# Nanobody design against a Massilia diguanylate cyclase

The target was a diguanylate cyclase from Massilia, possibly just one domain of it. The site was a mostly helical surface near its C-terminus, bordered by strand and loop residues.

Target sequence: MYFDSLTGALNREGLRDGLLNKWRYRGPHSDLMAVVFIDLDHFKRVNDTHGHATGDEVLRAFAMSVQRAIRTTDKLVRWGGEEFLIVCLGTSGTEAHGLAEKLRAAMPNQIWPCGQQMTASFGVTALQPGEDIGEAIKRADSALYGAKANGRNCVLSA

Starting nanobody: QVQLQESGGGLVQAGGSLRLSCAGSGRAFSSLTVAWFRQAPGKEREFVSSIRSSGKYAVYRDSVKGRFTIARDNAANAVYLQMNSLKPEDTAVYYCAASRSRDYWDYWGQGTQVTVSS

Predicted structure:
Amino acid sequence: MYFDSLTGALNREGLRDGLLNKWRYRGPHSDLMAVVFIDLDHFKRVNDTHGHATGDEVLRAFAMSVQRAIRTTDKLVRWGGEEFLIVCLGTSGTEAHGLAEKLRAAMPNQIWPCGQQMTASFGVTALQPGEDIGEAIKRADSALYGAKANGRNCVLSA
Amino acid sequence: QVQLQESGGGLVQAGGSLRLSCAGSGRAFSSLTVAWFRQAPGKEREFVSSIRSSGKYAVYRDSVKGRFTIARDNAANAVYLQMNSLKPEDTAVYYCAASRSRDYWDYWGQGTQVTVSS
């Protein structure tokens, strides 16, 4: 199974398989790739206050919002419980930062199943030429650490 | 238990350099993510830089990129912040912090003053 049954996003296995099959982008900057690592802010509080069924609905709503905003060549991966990764093909770091900021800015105004505002923190990086995506994901994870340390509800590029 | 101690602060003229040290005690220090924060008078504490336990994946706030370098020496149980091209706006108390998760900074040092004069 290559998809997360709750959200419809790829799981880690689906990411690995897609990489082995060399996802293709034929538009401008076809050699570019960026990643956006995402963690929903205070998601444990949602589960603790409203129960896991509501938390699951929040995850589903978030994933749906992301899928609507990204291109068909971009891939949404559920990395963990409230963690997501976007793999952006044909995309510069600056463009991926803009995408992350667009997603971030839309979240506070969305109506969420929990009845509360939801925000997320974002870590962005572009793959260096020849770099293994695993290294880029770790760098984006570190940028996400910084975003959370910087007060959450923000985007940090590394 | 992990305890953190900053050193290396002081007074420096604009354009100068300082190197801050964060000495960690306890065996767990080498497994933690370490970050530098700073707080100017009347301002909220803000993130400056972080480095993972591996010594890789340094992250910087935009205003210090290219001027500050974070480095880690796990054999010495220490993390360093090399601050070059210092500006008056870098004046603050600098804190070292360490954590195992993105959600909390579990351990904090007492801070070291950096003052950059014009």

Numbering runs sequentially along each chain, with no antibody scheme applied. All structures and outcomes here are a model's predictions, plausible but never measured.

## CDR2 and CDR3 along the helical face

Trial 1 made the CDR2 replacement Y57E, and computed binding went far down. The binder's Y57 had hydrogen-bonded to target E135 and lain against K138 and R139, whereas the variant had no reliable pose. Glutamate might seem suited to those basic residues, but it probably missed the ring's broad surface and may have been repelled by E135.

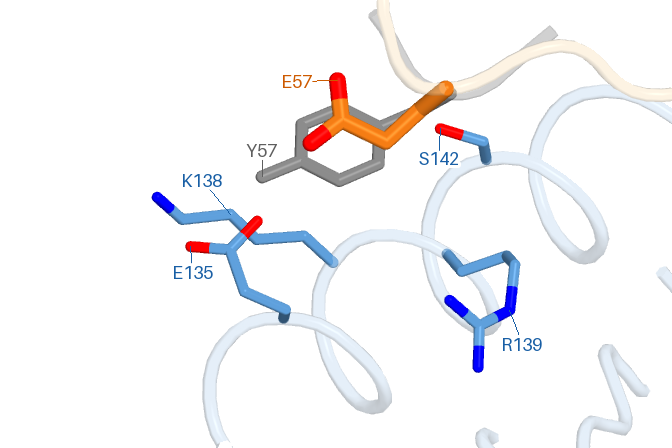
Y57E beside target E135, K138, R139 and S142, with the old side chain gray, the new one orange and target residues blue. Each close-up shows one of several predicted models, with close polar atoms joined by dashes; the discussion ignores those that don't recur across predictions.

Trial 2, Y57K/S101T, scored far below the starting design. The model could not place it confidently. Lysine removed the same ring, while threonine added a branch at CDR3 residue 101, whose backbone had hydrogen-bonded to target Y145. This trial could not separate the effects.

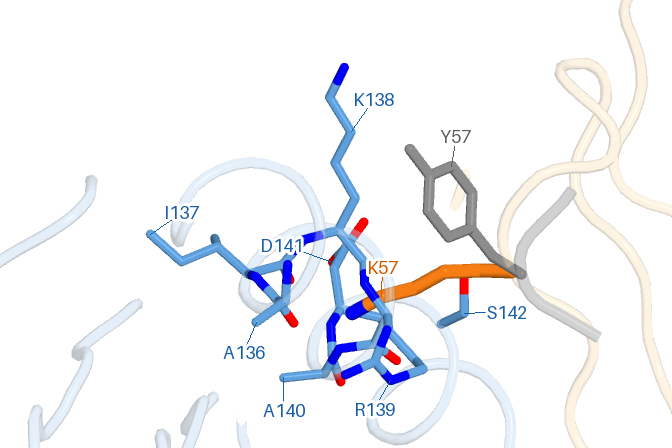
Y57K, overlaid on the earlier pose, near target K138, R139 and S142.

With W105M in trial 3, predicted affinity rose. This CDR3 tryptophan had rested against target Y145 and A149, and methionine kept only Y145. Elsewhere in the binder, S101 lost its backbone hydrogen bond to Y145, but S99 gained a hydrogen bond to that tyrosine and S50 settled against it. The backbone of framework F47 also bonded to target N150. A slimmer, flexible side chain may have let its neighbours fit better. This design became the current lead.

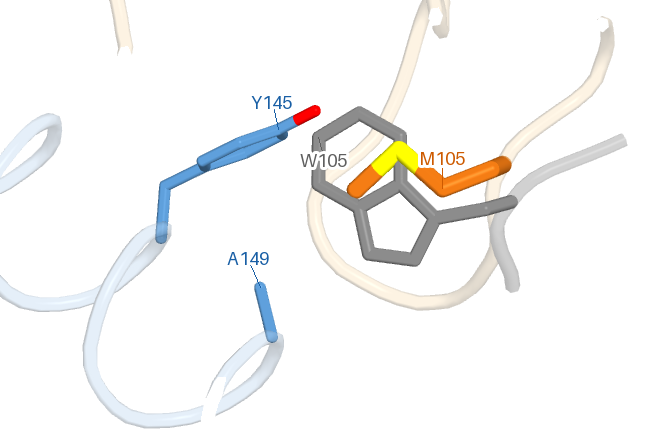
W105M next to target Y145 and A149.

Trial 4 combined Y57R/D103E and was far less likely to bind, by the model. No dependable pose emerged. Besides removing the ring at 57, it lengthened the CDR3 aspartate that had formed a salt bridge with target K148 and a backbone hydrogen bond with R152. The change at 57 could have been enough, so D103E remained hard to judge.

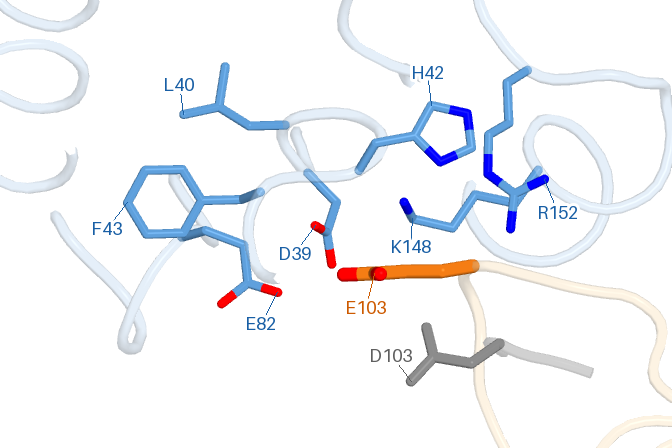
D103E with target K148, R152 and nearby D39.

In trial 5, R102Y sent computed binding sharply down. The CDR3 arginine had formed salt bridges with target D39, E83 and D141 and lain along L144, Y145 and K148, despite sharing K148's charge. With tyrosine, the pose was uncertain. This acidic cluster probably needed a positive charge on a long arm, which a neutral ring could not supply.

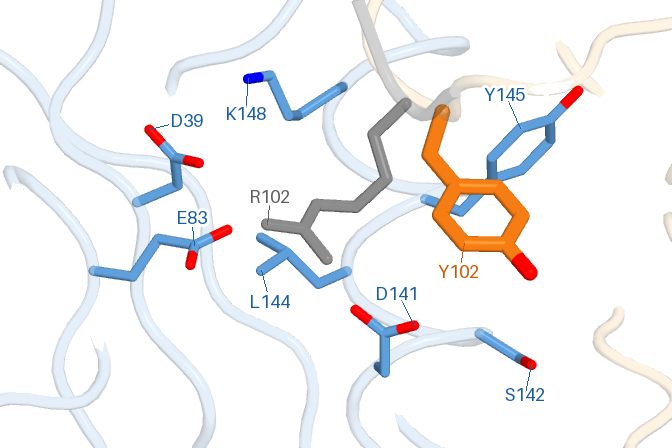
R102Y, overlaid on the earlier pose, among target D39, E83, D141 and Y145.

## CDR2 around target S142

Trial 6, S50D/Y57K, scored far below the current lead. The binder's S50 had sat against target Y145, where aspartate's charge might have been awkward to bury. However, the model found no convincing pose, and the ring at 57 was gone too, so S50D could not be blamed separately.

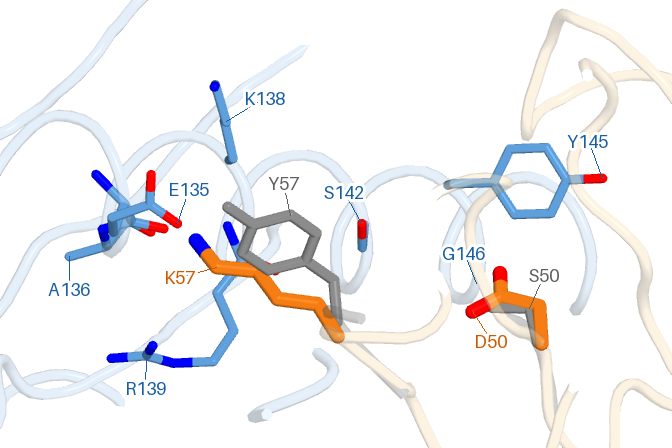
S50D/Y57K, overlaid on the earlier pose, near target E135, K138, R139 and Y145.

Predicted affinity fell steeply with Y57Q in trial 7. Glutamine is neutral and could in principle have bonded to target E135, yet the variant had no trustworthy pose. That suggested the trouble went beyond charge, and that the ring's packing on K138 and R139 mattered.

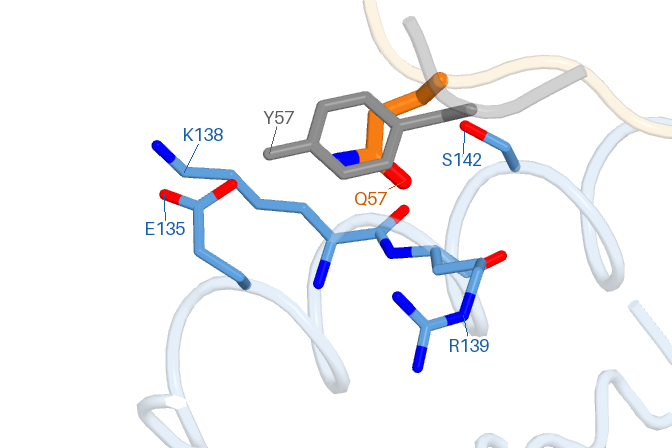
Y57Q facing target E135, K138 and R139.

Trial 8 tried R52Y/Y57F, and computed binding went down by a large margin. Here a pose survived. F57 still lay against target K138 and R139 and gained packing and a backbone hydrogen bond with S142, but without a hydroxyl it lost the bond to E135.

The binder's R52 had formed a salt bridge with target D141 and hydrogen bonds with S142 and the K138 backbone, whereas Y52 only grazed D141. In the framework, F47 lost its contacts through the backbone to N150 and with L156, and K65 lost its bond to the S157 backbone. Either replacement could have driven the decline.

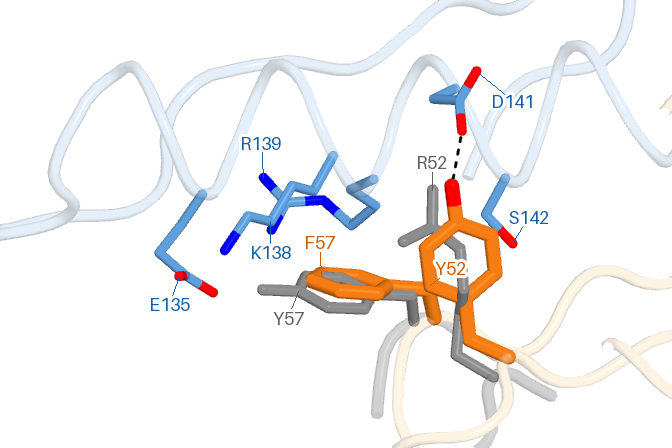
R52Y/Y57F beside target E135, K138, R139, D141 and S142.

R52K/D103A, in trial 9, was much less likely to bind, by the model. Lysine kept the charge at 52 with less hydrogen-bonding capacity, while alanine removed the acid that had paired with target K148. Without a credible pose, the contacts could not show which mattered.

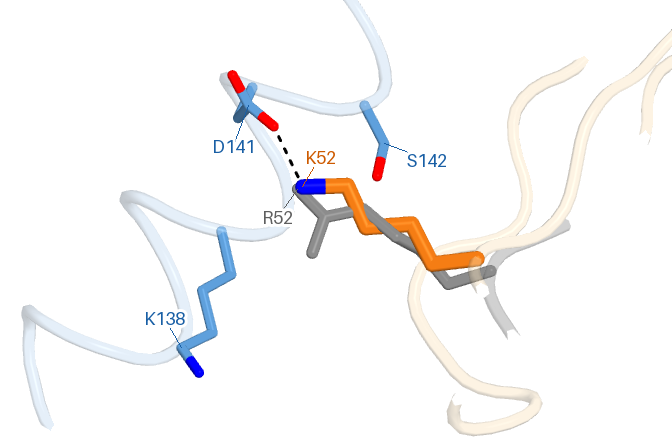
R52K near target K138, D141 and S142.

Trial 10, S50N/R52K, scored above the current lead. The binder's N50 stayed against target Y145 and added hydrogen bonds to the side chain and backbone of S142. K52 gave up arginine's hydrogen bonds but kept the D141 salt bridge and nestled against D141 and S142.

The binder's Y57 also gained a backbone hydrogen bond to S142, R102 no longer sat close to K148's charge, and F47 lost its bond to target N150. Asparagine's amide plausibly took over bonding to S142, though neither replacement was tested alone. Both were carried forward, so lysine at 52 was unlikely to explain trial 9 by itself.

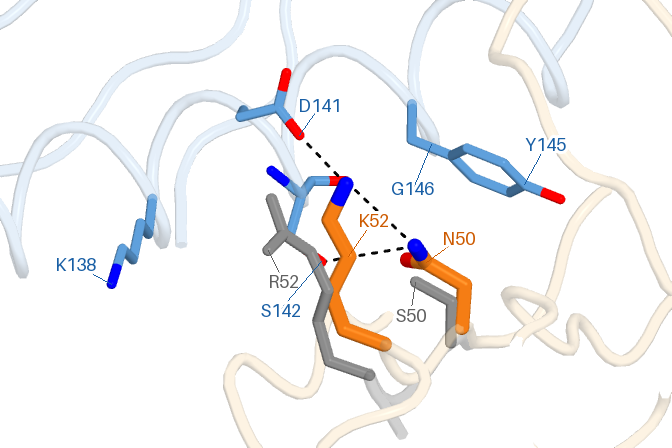
S50N/R52K with target K138, D141, S142 and Y145.

Trial 11 tested Y57K alone, and predicted affinity fell heavily. The tyrosine's contacts with target E135, K138, R139 and S142 gave way to an uncertain pose. Lysine probably lacked the flat packing surface and brought a positive charge near K138 and R139. It may well have been enough to account for trials 2 and 6.

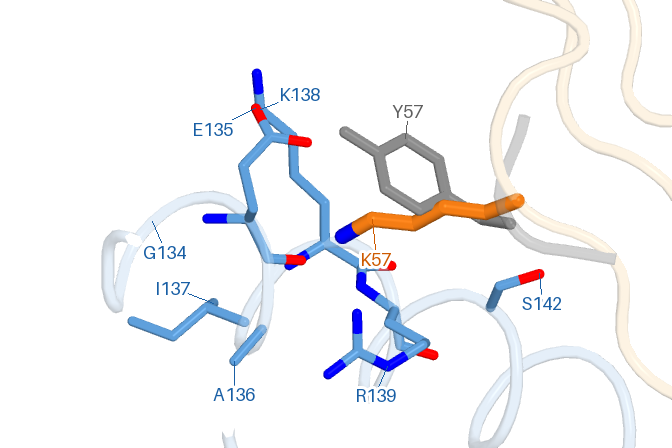
Y57K, overlaid on the earlier pose, beside target E135, K138, R139 and S142.

With V59W in trial 12, computed binding went far down. This CDR2 valine had fitted against target S142 and A143, and the tryptophan variant could not be placed reliably. Those small residues probably brought the helix too close for a bulky side chain.

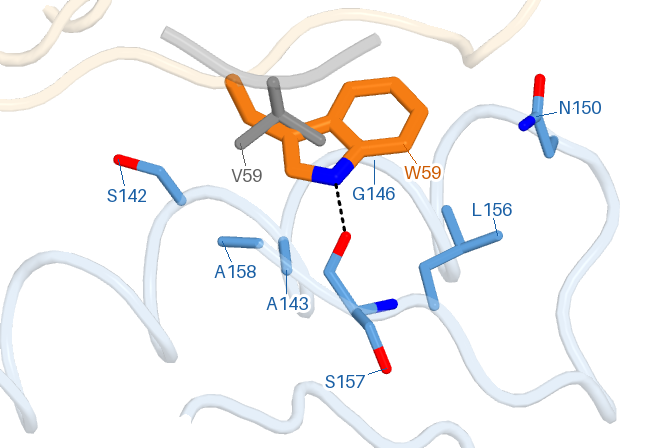
V59W near target S142, A143 and L156.

Trial 13, N50T/V59R, scored far below the current lead. Threonine removed the amide that had bonded to target S142, and arginine put a long, charged chain in valine's place. The pose was unresolved. Crowding at 59 would fit both this trial and the previous one, although N50T may have contributed.

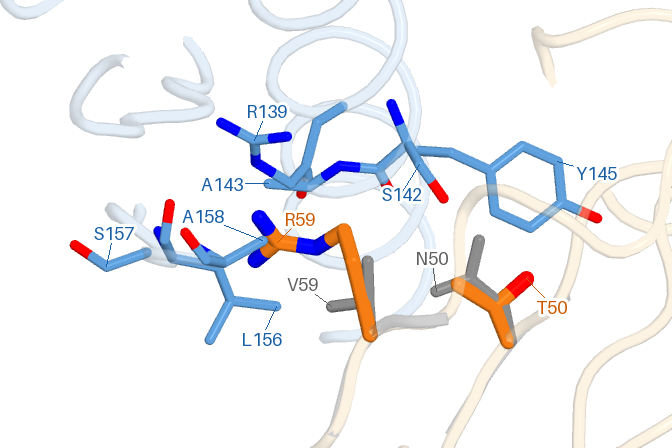
N50T/V59R, overlaid on the earlier pose, near target S142, A143 and Y145.

## The loops flanking target D141

In trial 14, K52M/A58P made the design more likely to bind, by the model. The binder's M52 stayed against target S142 but lost the D141 salt bridge, and D103 lost its salt bridge to K148. Position 58 in CDR2 had made no steady contact, and proline merely brushed target A158.

The contacts did not explain the gain. Proline may have stiffened the loop, or methionine may have been easier to bury, but neither was isolated. Both joined the current lead.

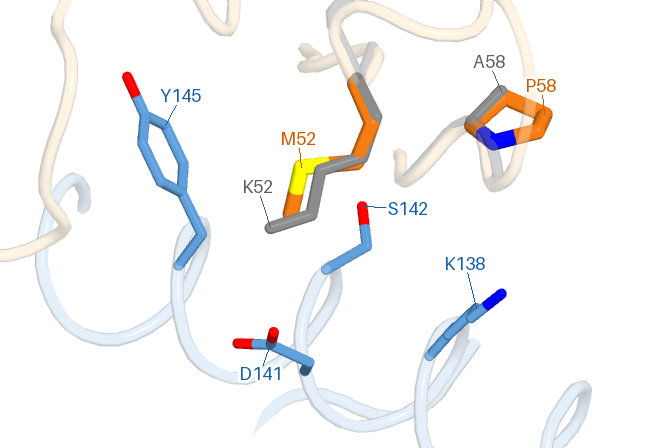
K52M/A58P, with target K138, D141, S142 and Y145 shown.

Trial 15 made S99A/R102Y, and predicted affinity fell sharply. Alanine removed the CDR3 hydroxyl at a position that had hydrogen-bonded to target Y145, and tyrosine removed the charge facing D39, E83 and D141. No confident placement remained. Given trial 5, R102Y was the likelier cause, leaving the value of S99 uncertain.

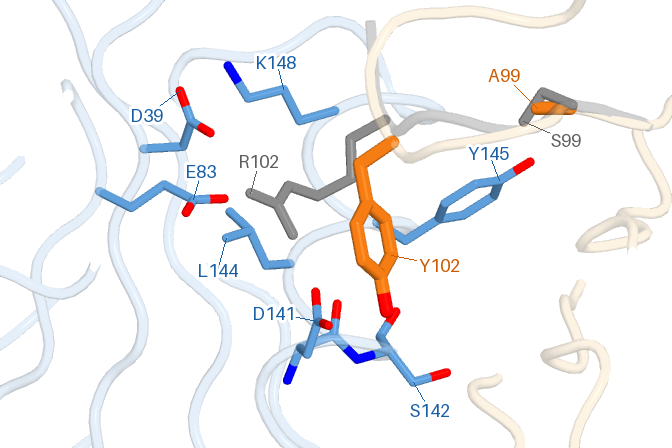
S99A/R102Y, overlaid on the earlier pose, near target D39, E83, D141 and Y145.

## The whole interface

The best design came from trial 14 and carried S50N/K52M/A58P/W105M along the way, making S50N/R52M/A58P/W105M relative to the start. It scored far above the starting nanobody, with a confidently predicted interface that also included a salt bridge from binder K56 to target E135.

Final sequence: QVQLQESGGGLVQAGGSLRLSCAGSGRAFSSLTVAWFRQAPGKEREFVSNIMSSGKYPVYRDSVKGRFTIARDNAANAVYLQMNSLKPEDTAVYYCAASRSRDYMDYWGQGTQVTVSS

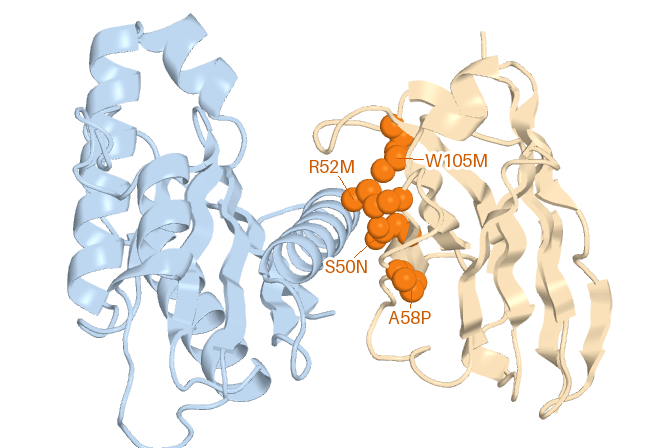
The final complex, with the target pale blue, the binder pale orange and side chains that differ from the start as orange spheres.

The predictions most clearly favored keeping the binder's R102 in the acidic cluster of D39, E83 and D141, and its Y57 against K138 and R139, bonded to E135. They favored compact valine at 59 and methionine over tryptophan at 105. Asparagine at 50, methionine at 52 and proline at 58 were favored only in combination, and position 52 did not need a charge.

In the modelled complex, binder T33, N50, S99, R102 and M105 surrounded target Y145, while framework F37 and F47 covered A149. Those framework residues were never varied. The predictions argued against non-aromatic side chains at 57, large ones at 59, and trading the charge at 102 for a ring.